Side-chain swaps in a minibinder against a Mesorhizobium peptidoglycan binding-like domain-containing protein

The surface covered by the binder ran from a target loop of mixed polar and hydrophobic residues, across several strands, to the helices beside them. The target was a peptidoglycan binding-like domain-containing protein from Mesorhizobium, and the 73-residue binder met it with three helices and a C-terminal loop. All structures and outcomes here are predictions from a structural model, plausible but never checked by experiment.

Target sequence: MKSHRARAGALCLALMMMSEHSIAQSQLSQAEIYRAQARLFESNFLTRIPDGRIGQRTLDALRAWQLQAKRPQTAELTKKEFDQLMRFDPGKHAWEAISGSTDGTWIAVWGHRSGVEAAKKALAGCQKKSSRPDDCSYVSNSVDRSGPGWSAAVFCEQRGLFRKKGQMFLHNGLSRKSAMDQAFTAASTAKFRPSQCTLVKALNGDGQQ

Starting binder, the initial lead: MDERTLRRLLRLQRQLERMDSSDPRARRRIARKRRALKRSLRRRGVPLDPELRAIIERVFANALGSGRFPWER

Computed backbone of the complex, before any changes:
């Protein structure tokens, strides 16, 4: 028995801790489930942080990957699917992201190879430009089999007695209209009137507006 | 990312998933939790490198119903 197996680096420790909370998968270990989720997350099929537990959002992400990889959409994480997922190259899909802050600052990027790269660039730009860098958040989307996804940013502002209050609403969607509508709906939910709001950006991964 | 921060984010992700983002009170609670997390990490001296920042913002965008991909219904 190897004396160092239980003391493998911090990554192995994190996997061991996560596997203690996972429901057993019939064909994969909890460590393998975590790695599959990490791959889906890093490839922008899964937005939930990997935790070694297969739930509906992991299955939805797996199905989306299977579709893009031109595989049967079984949503079953078999060893065969795991091996293929570990070899998956997301290709040269164009990804967009919009970051925005409560001072009305926004940064949009497009044409990136991954949503993680797009998000990091947009956030960095917002944090550098904004007077409120801690308020920078983001949205991103990607091309799927039905066509490019869209991201939209709506900025709303209410004048208070002593200062203006601003809020950025960021949403994605399968169409420009859907992304915009969701952002304006979020603004209405937050009690902004339409006259207080402006669409500041809508784009897809190719940079079309 | 250290183990303590990861465990906290996973707990927070689960808490936020139970909240209804169409409820304005829930949206305010989500915003407070986001600020509190960032303050706590700064007090502990945890560096907010770009990857950690993107993960944090993804967790909260998901909670607000704005960050999910179309296939994650």
């Amino acid at each position: 028995m190897k004396s160092h197996r239980a003391r493998a680096g911090a990554l192995c420790l994190a996997l061991m801790m996560m596997s203690e909370h996972s429901i057993a998968q019939s064909q994969l270990s909890q460590a393998e489930i975590y790695r599959a989720q990490a791959r889906l997350f890093e490839s922008n099929f899964l937005t939930r942080i990997p935790d070694g537990r297969i739930g509906q959002r992991t299955l939805d992400a797996l199905r989306a990957w299977q579709l893009q990889a031109k595989r049967p959409q079984t949503a079953e994480l078999t060893k065969k699917e795991f091996d293929q997922l570990m070899r998956f190259d997301p290709g040269k899909h164009a990804w967009e992201a919009i970051s925005g802050s409560t001072d009305g600052t926004w940064i949009a990027v497009w044409g990136h190879r991954s949503g993680v790269e797009a998000a990091k660039k947009a956030l960095a730009g917002c944090q550098k430009k904004s007077s409120r860098p801690d308020d920078c958040s983001y949205v991103s989307n990607s091309v799927d089999r039905s066509g490019p996804g869209w991201s939209a940013a709506v900025f709303c502002e209410q004048r208070g007695l002593f200062r203006k209050k601003g809020q950025m609403f960021l949403h994605n969607g399968l169409s420009r209209k859907s992304a915009m509508d969701q952002a304006f709906t979020a603004a209405s939910t937050a009690k902004f009137r339409p006259s207080q709001c402006t669409l500041v950006k809508a784009l897809n991964g190719d940079g079309q507006q | 990312m250290d183990e303590r921060t990861l465990r906290r984010l996973l707990r927070l992700q689960r808490q936020l998933e139970r909240m209804d983002s169409s409820d304005p009170r829930a949206r305010r609670r989500i915003a407070r939790k986001r600020r509190a997390l960032k303050r706590s990490l700064r007090r502990r001296g945890v560096p907010l490198d770009p990857e950690l920042r993107a993960i944090i913002e993804r967790v909260f965008a998901n909670a607000l119903g704005s960050g999910r991909f179309p296939w994650e219904r």

Round 1. Once Phe69Ala was in the sequence, predicted affinity was essentially unchanged. In the binder's C-terminal loop, Phe69 had rested against target Asn44, Phe45 and Thr47, whereas alanine only grazed Thr47. The ring thus seemed to contribute little in the starting design. The swap was not kept.

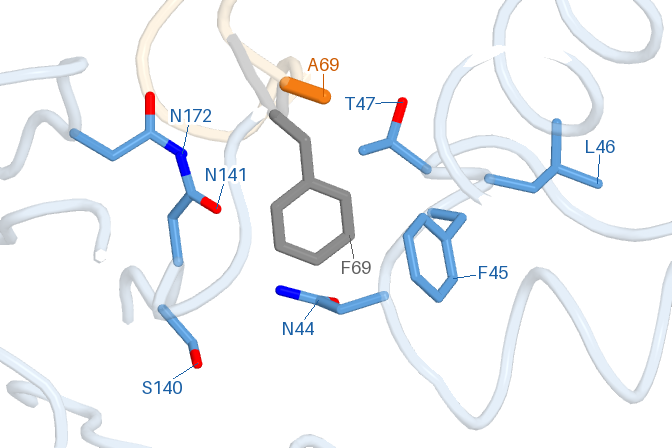
Phe69Ala beside target Asn44, Phe45 and Thr47, with the old side chain in gray, the new one in orange and target residues in blue. In every panel, a dashed line is a polar contact in that particular model; the text follows the consensus of the predictions, so the two can differ.

Round 2. For Arg34Ala, modelled binding was far lower. From the binder's second helix, Arg34 had hydrogen-bonded to the backbone of target Asp134 and Cys136 and lain against Asp135. The variant could not be placed reliably on the target, suggesting that the long, positive hydrogen-bond donor anchored this acidic patch. Arg34 stayed.

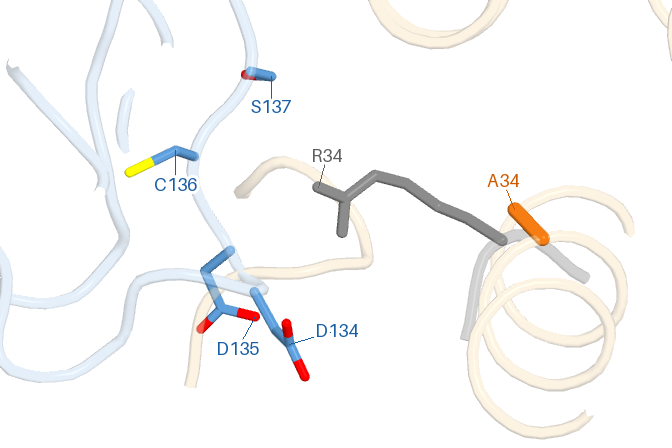
Arg34Ala laid onto the earlier pose, near target Asp134, Asp135 and Cys136.

Round 3. Relative to the current lead, Gln13Arg sharply lowered predicted affinity. Gln13, in the binder's first helix, had nestled against target Arg48 and Ile49 and hydrogen-bonded to the Ile49 backbone. With arginine, no dependable binding pose emerged. A longer, positive side chain was probably unwelcome beside target Arg48, and the swap was dropped.

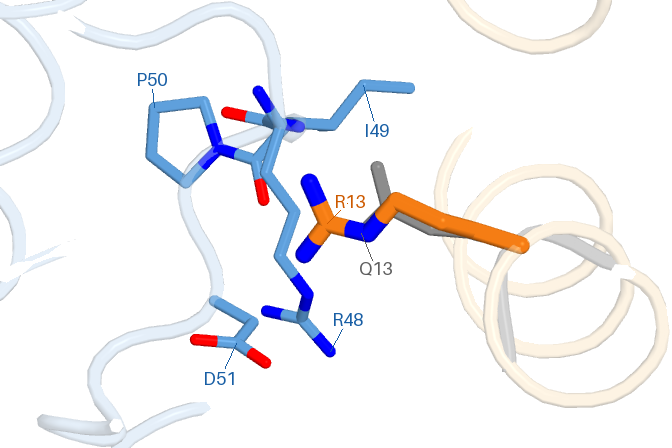
Gln13Arg laid onto the earlier pose, near target Arg48 and Ile49.

Round 4. With Arg68Glu in place, computed binding was stronger than for the current lead. Arg68, in the binder's C-terminal loop, had sat near the like charge of target Arg57. Glutamate instead lay against target Gly173 and Leu174 and hydrogen-bonded to Ser178 and the Leu174 backbone, while its own backbone bonded to Asn172. The swap appeared to trade a repulsion for a well-matched polar site, and this variant became the current lead.

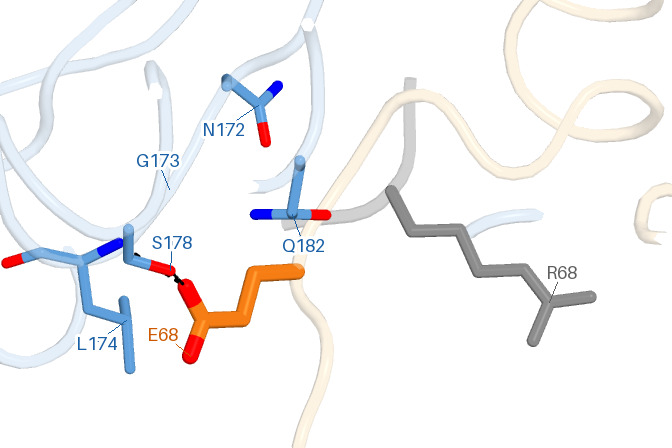
Arg68Glu, with the old binder laid onto the new pose, near target Asn172, Gly173, Leu174 and Ser178.

Round 5. Once Glu68Phe was introduced, expected affinity fell. Phenylalanine preserved the backbone bond to target Asn172 and the packing on Leu174, but its ring could not accept hydrogen bonds from Ser178 or the Leu174 backbone. Packing alone seemed a poor substitute for those bonds, so Glu68 was retained.

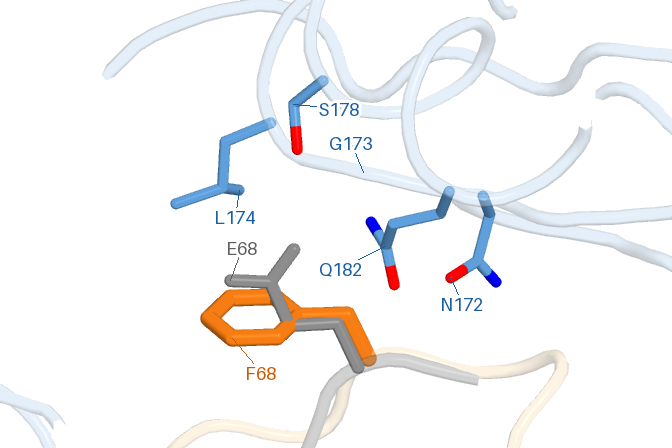
Glu68Phe beside target Asn172, Leu174 and Ser178.

Round 6. For Leu6Tyr, predicted binding was much lower. Leu6, in the binder's first helix, had only brushed target Ile49, while tyrosine reached far enough to hydrogen-bond to the backbone of target Pro50. These contacts did not explain the loss. The swap was discarded.

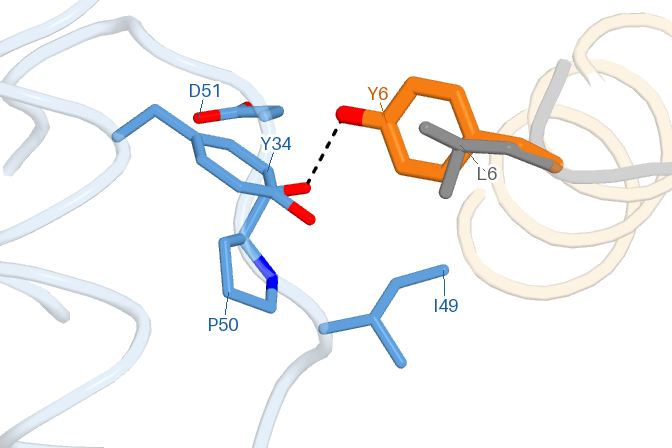
Leu6Tyr beside target Ile49 and Pro50.

Round 7. Against the current lead, Pro70Ile cut modelled affinity steeply. Pro70 had rested on target Leu174, and the isoleucine variant found no convincing position on the target. Both residues are hydrophobic, so the likelier loss was proline's backbone restraint, which may have shaped the binder's C-terminal loop. Pro70 stayed.

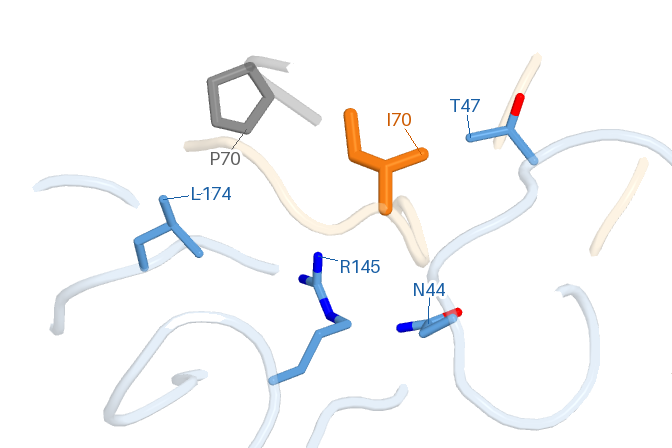
Pro70Ile laid onto the earlier pose, near target Leu174.

Round 8. With Arg53Ala in place, predicted binding was weaker than for the current lead. From the binder's third helix, Arg53 had both leaned on and hydrogen-bonded to target Gln127. Alanine scarcely reached Gln127 or Leu123. Neighbouring binder residues picked up contacts along the same target helix, but apparently too little to replace the arginine. The swap was set aside.

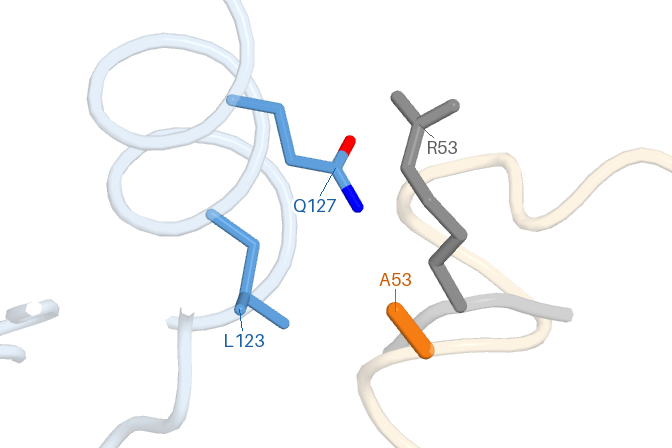
Arg53Ala beside target Leu123 and Gln127.

Round 9. Once Glu68Gln was made, computed affinity was far lower. Despite its similar shape, glutamine lost the hold on target Gly173, Leu174 and Ser178 and only skimmed Asn172. Binder Glu72 also lost its salt bridge to target Arg57. Together with the arginine and phenylalanine results, this suggested that the site favored the carboxylate itself, beyond the mere removal of a positive charge. Glu68 remained.

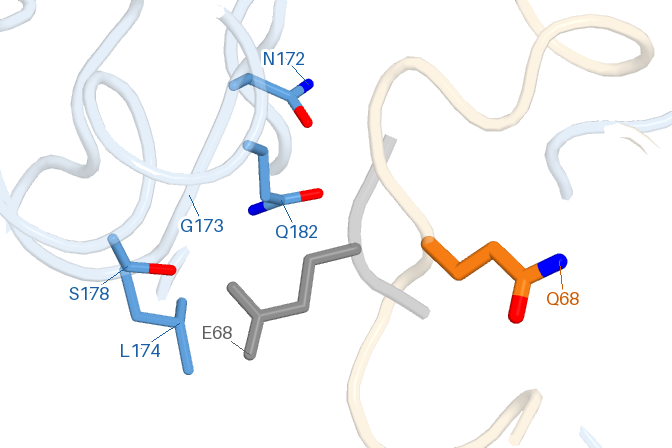
Glu68Gln beside target Asn172, Gly173, Leu174 and Ser178.

Round 10. For Glu57Ala, expected binding dropped heavily. Glu57, in the binder's third helix, had lain across target strand residues Ser137 and Tyr138, and the alanine variant gave no trustworthy pose. No salt bridge had been involved, so the glutamate's reach may have mattered more than its charge. The lead was unchanged.

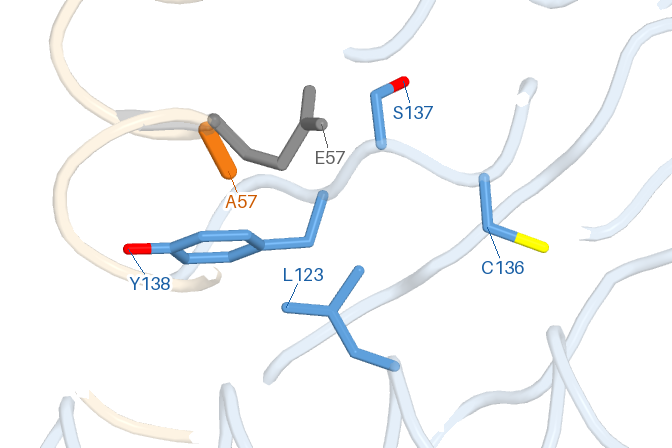
Glu57Ala laid onto the earlier pose, near target Ser137 and Tyr138.

Round 11. Taking the current lead as baseline, Ser66Glu greatly reduced predicted affinity. Ser66, in the binder's C-terminal loop, had fitted against target His171, with its hydroxyl bonded to the Leu170 backbone and its own backbone bonded to His171 and Asn172. The variant's placement was uncertain. Glutamate is larger and lacks a donor hydroxyl, so it probably could not sit so close to the strand. Ser66 was kept.

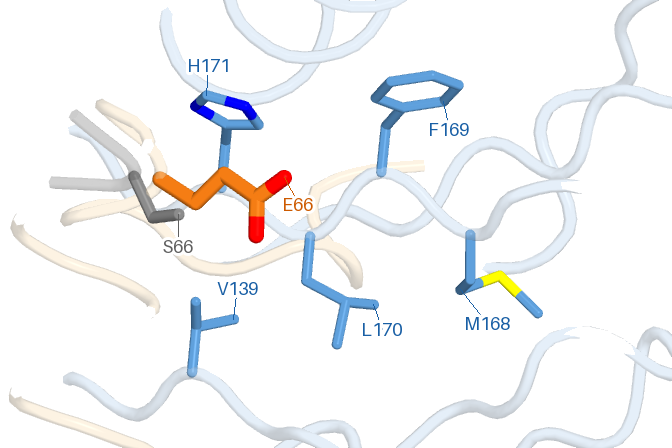
Ser66Glu laid onto the earlier pose, near target Leu170 and His171.

Round 12. With Glu72Arg in place, modelled binding was weaker than for the current lead. Near the binder's C-terminus, Glu72 had packed against and hydrogen-bonded to target Thr47 and formed a salt bridge with target Arg57. Arginine made no lasting contact with the target. Reversing the charge likely cost that pairing, and the swap was not carried forward.

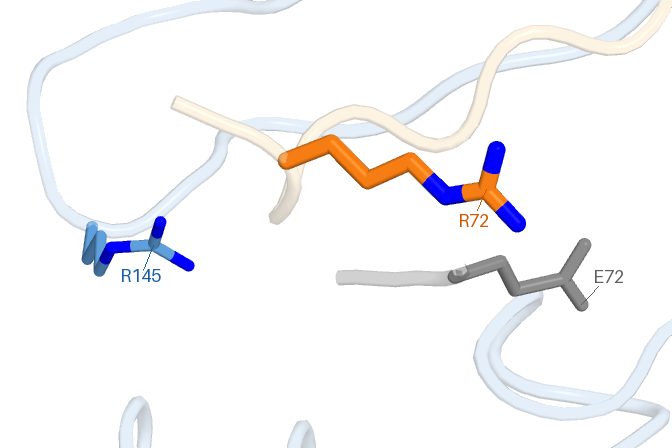
Glu72Arg, with the old binder laid onto the new pose and target Arg145 drawn.

Round 13. Once Ala61Val was in the sequence, predicted affinity was far lower. Ala61, in the binder's third helix, had made only glancing contact with target Tyr138, yet valine left the complex without a reliable pose. The contacts offered little explanation, though the branched side chain may have lacked room. Binder Ala61 stayed.

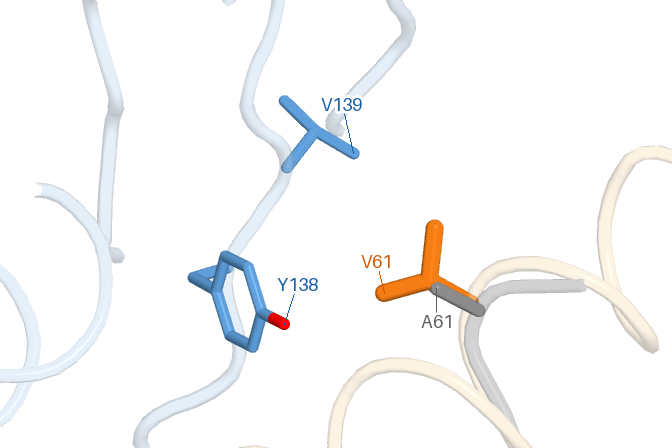
Ala61Val laid onto the earlier pose, near target Tyr138 and Val139.

Round 14. For Ala54Val, computed binding was higher. Ala54, also in the binder's third helix, had engaged target Tyr138 through a backbone hydrogen bond. Valine instead packed against Tyr138 and the target helix residues Ala119 and Lys120, and binder Glu51 gained a salt bridge to Lys120. The added methyl groups seemed to fill a gap between helix and strand. This variant became the current lead.

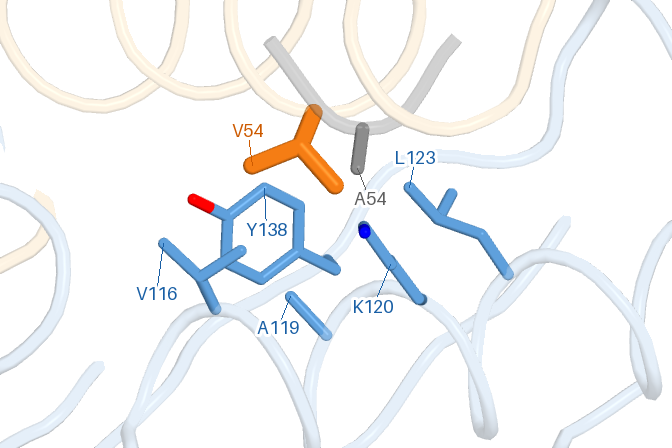
Ala54Val beside target Ala119, Lys120 and Tyr138.

Round 15. Compared with the current lead, Leu10Asp lowered predicted affinity. Leu10, in the binder's first helix, had covered target Ile49 and Asp51. Aspartate formed a salt bridge with target Arg48, but gave up that packing and brought a negative charge close to Asp51. Those costs probably outweighed the new ion pair, and Leu10 was retained.

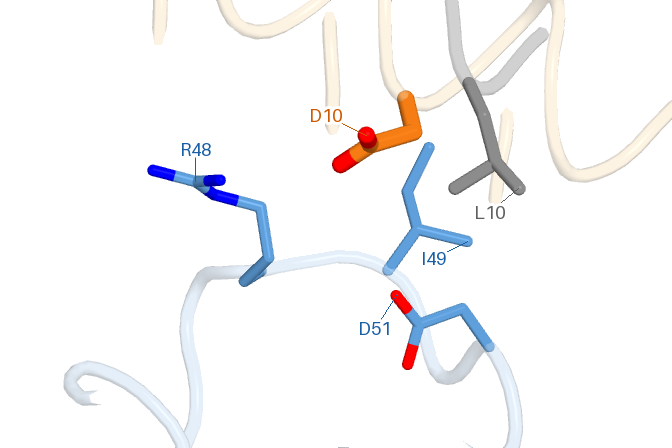
Leu10Asp beside target Arg48, Ile49 and Asp51.

The best design overall carried Arg68Glu/Ala54Val. It was predicted to bind far better than the starting binder, and its interface was modelled with confidence.

Final binder: MDERTLRRLLRLQRQLERMDSSDPRARRRIARKRRALKRSLRRRGVPLDPELRVIIERVFANALGSGEFPWER

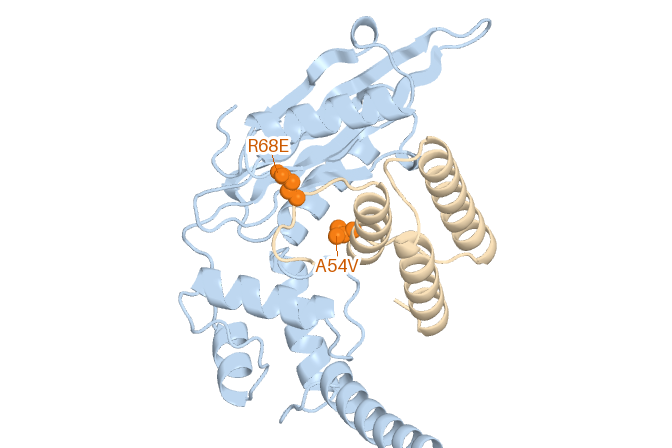
The whole final complex, with the target in pale blue, the binder in pale orange and the Arg68Glu/Ala54Val side chains as orange spheres.

On this target, the predictions favored a binder with a few well-matched anchors. At the target loop around Arg48 and Ile49, they preferred hydrophobic leucine at binder position 10 and neutral, hydrogen-bonding glutamine at 13. Long, positive donors suited binder position 34, facing target Asp134 to Cys136, and position 53, facing target Gln127. Along target Tyr138, the third helix did best with valine at 54, long glutamate at 57 and small alanine at 61. In the binder's C-terminal loop, the predictions favored serine at 66 against the target strand, glutamate at 68 for target Leu174 and Ser178, proline at 70, and glutamate at 72 for target Arg57. The ring at binder position 69 appeared dispensable, though it was tested only in the starting design.

The predictions disfavored trimming binder positions 34, 53 or 57 to alanine, adding bulk at 6, 61 or 66, and replacing Pro70 with isoleucine. They also went against positive charge at 13, 68 or 72, aspartate at 10, and neutral stand-ins for Glu68.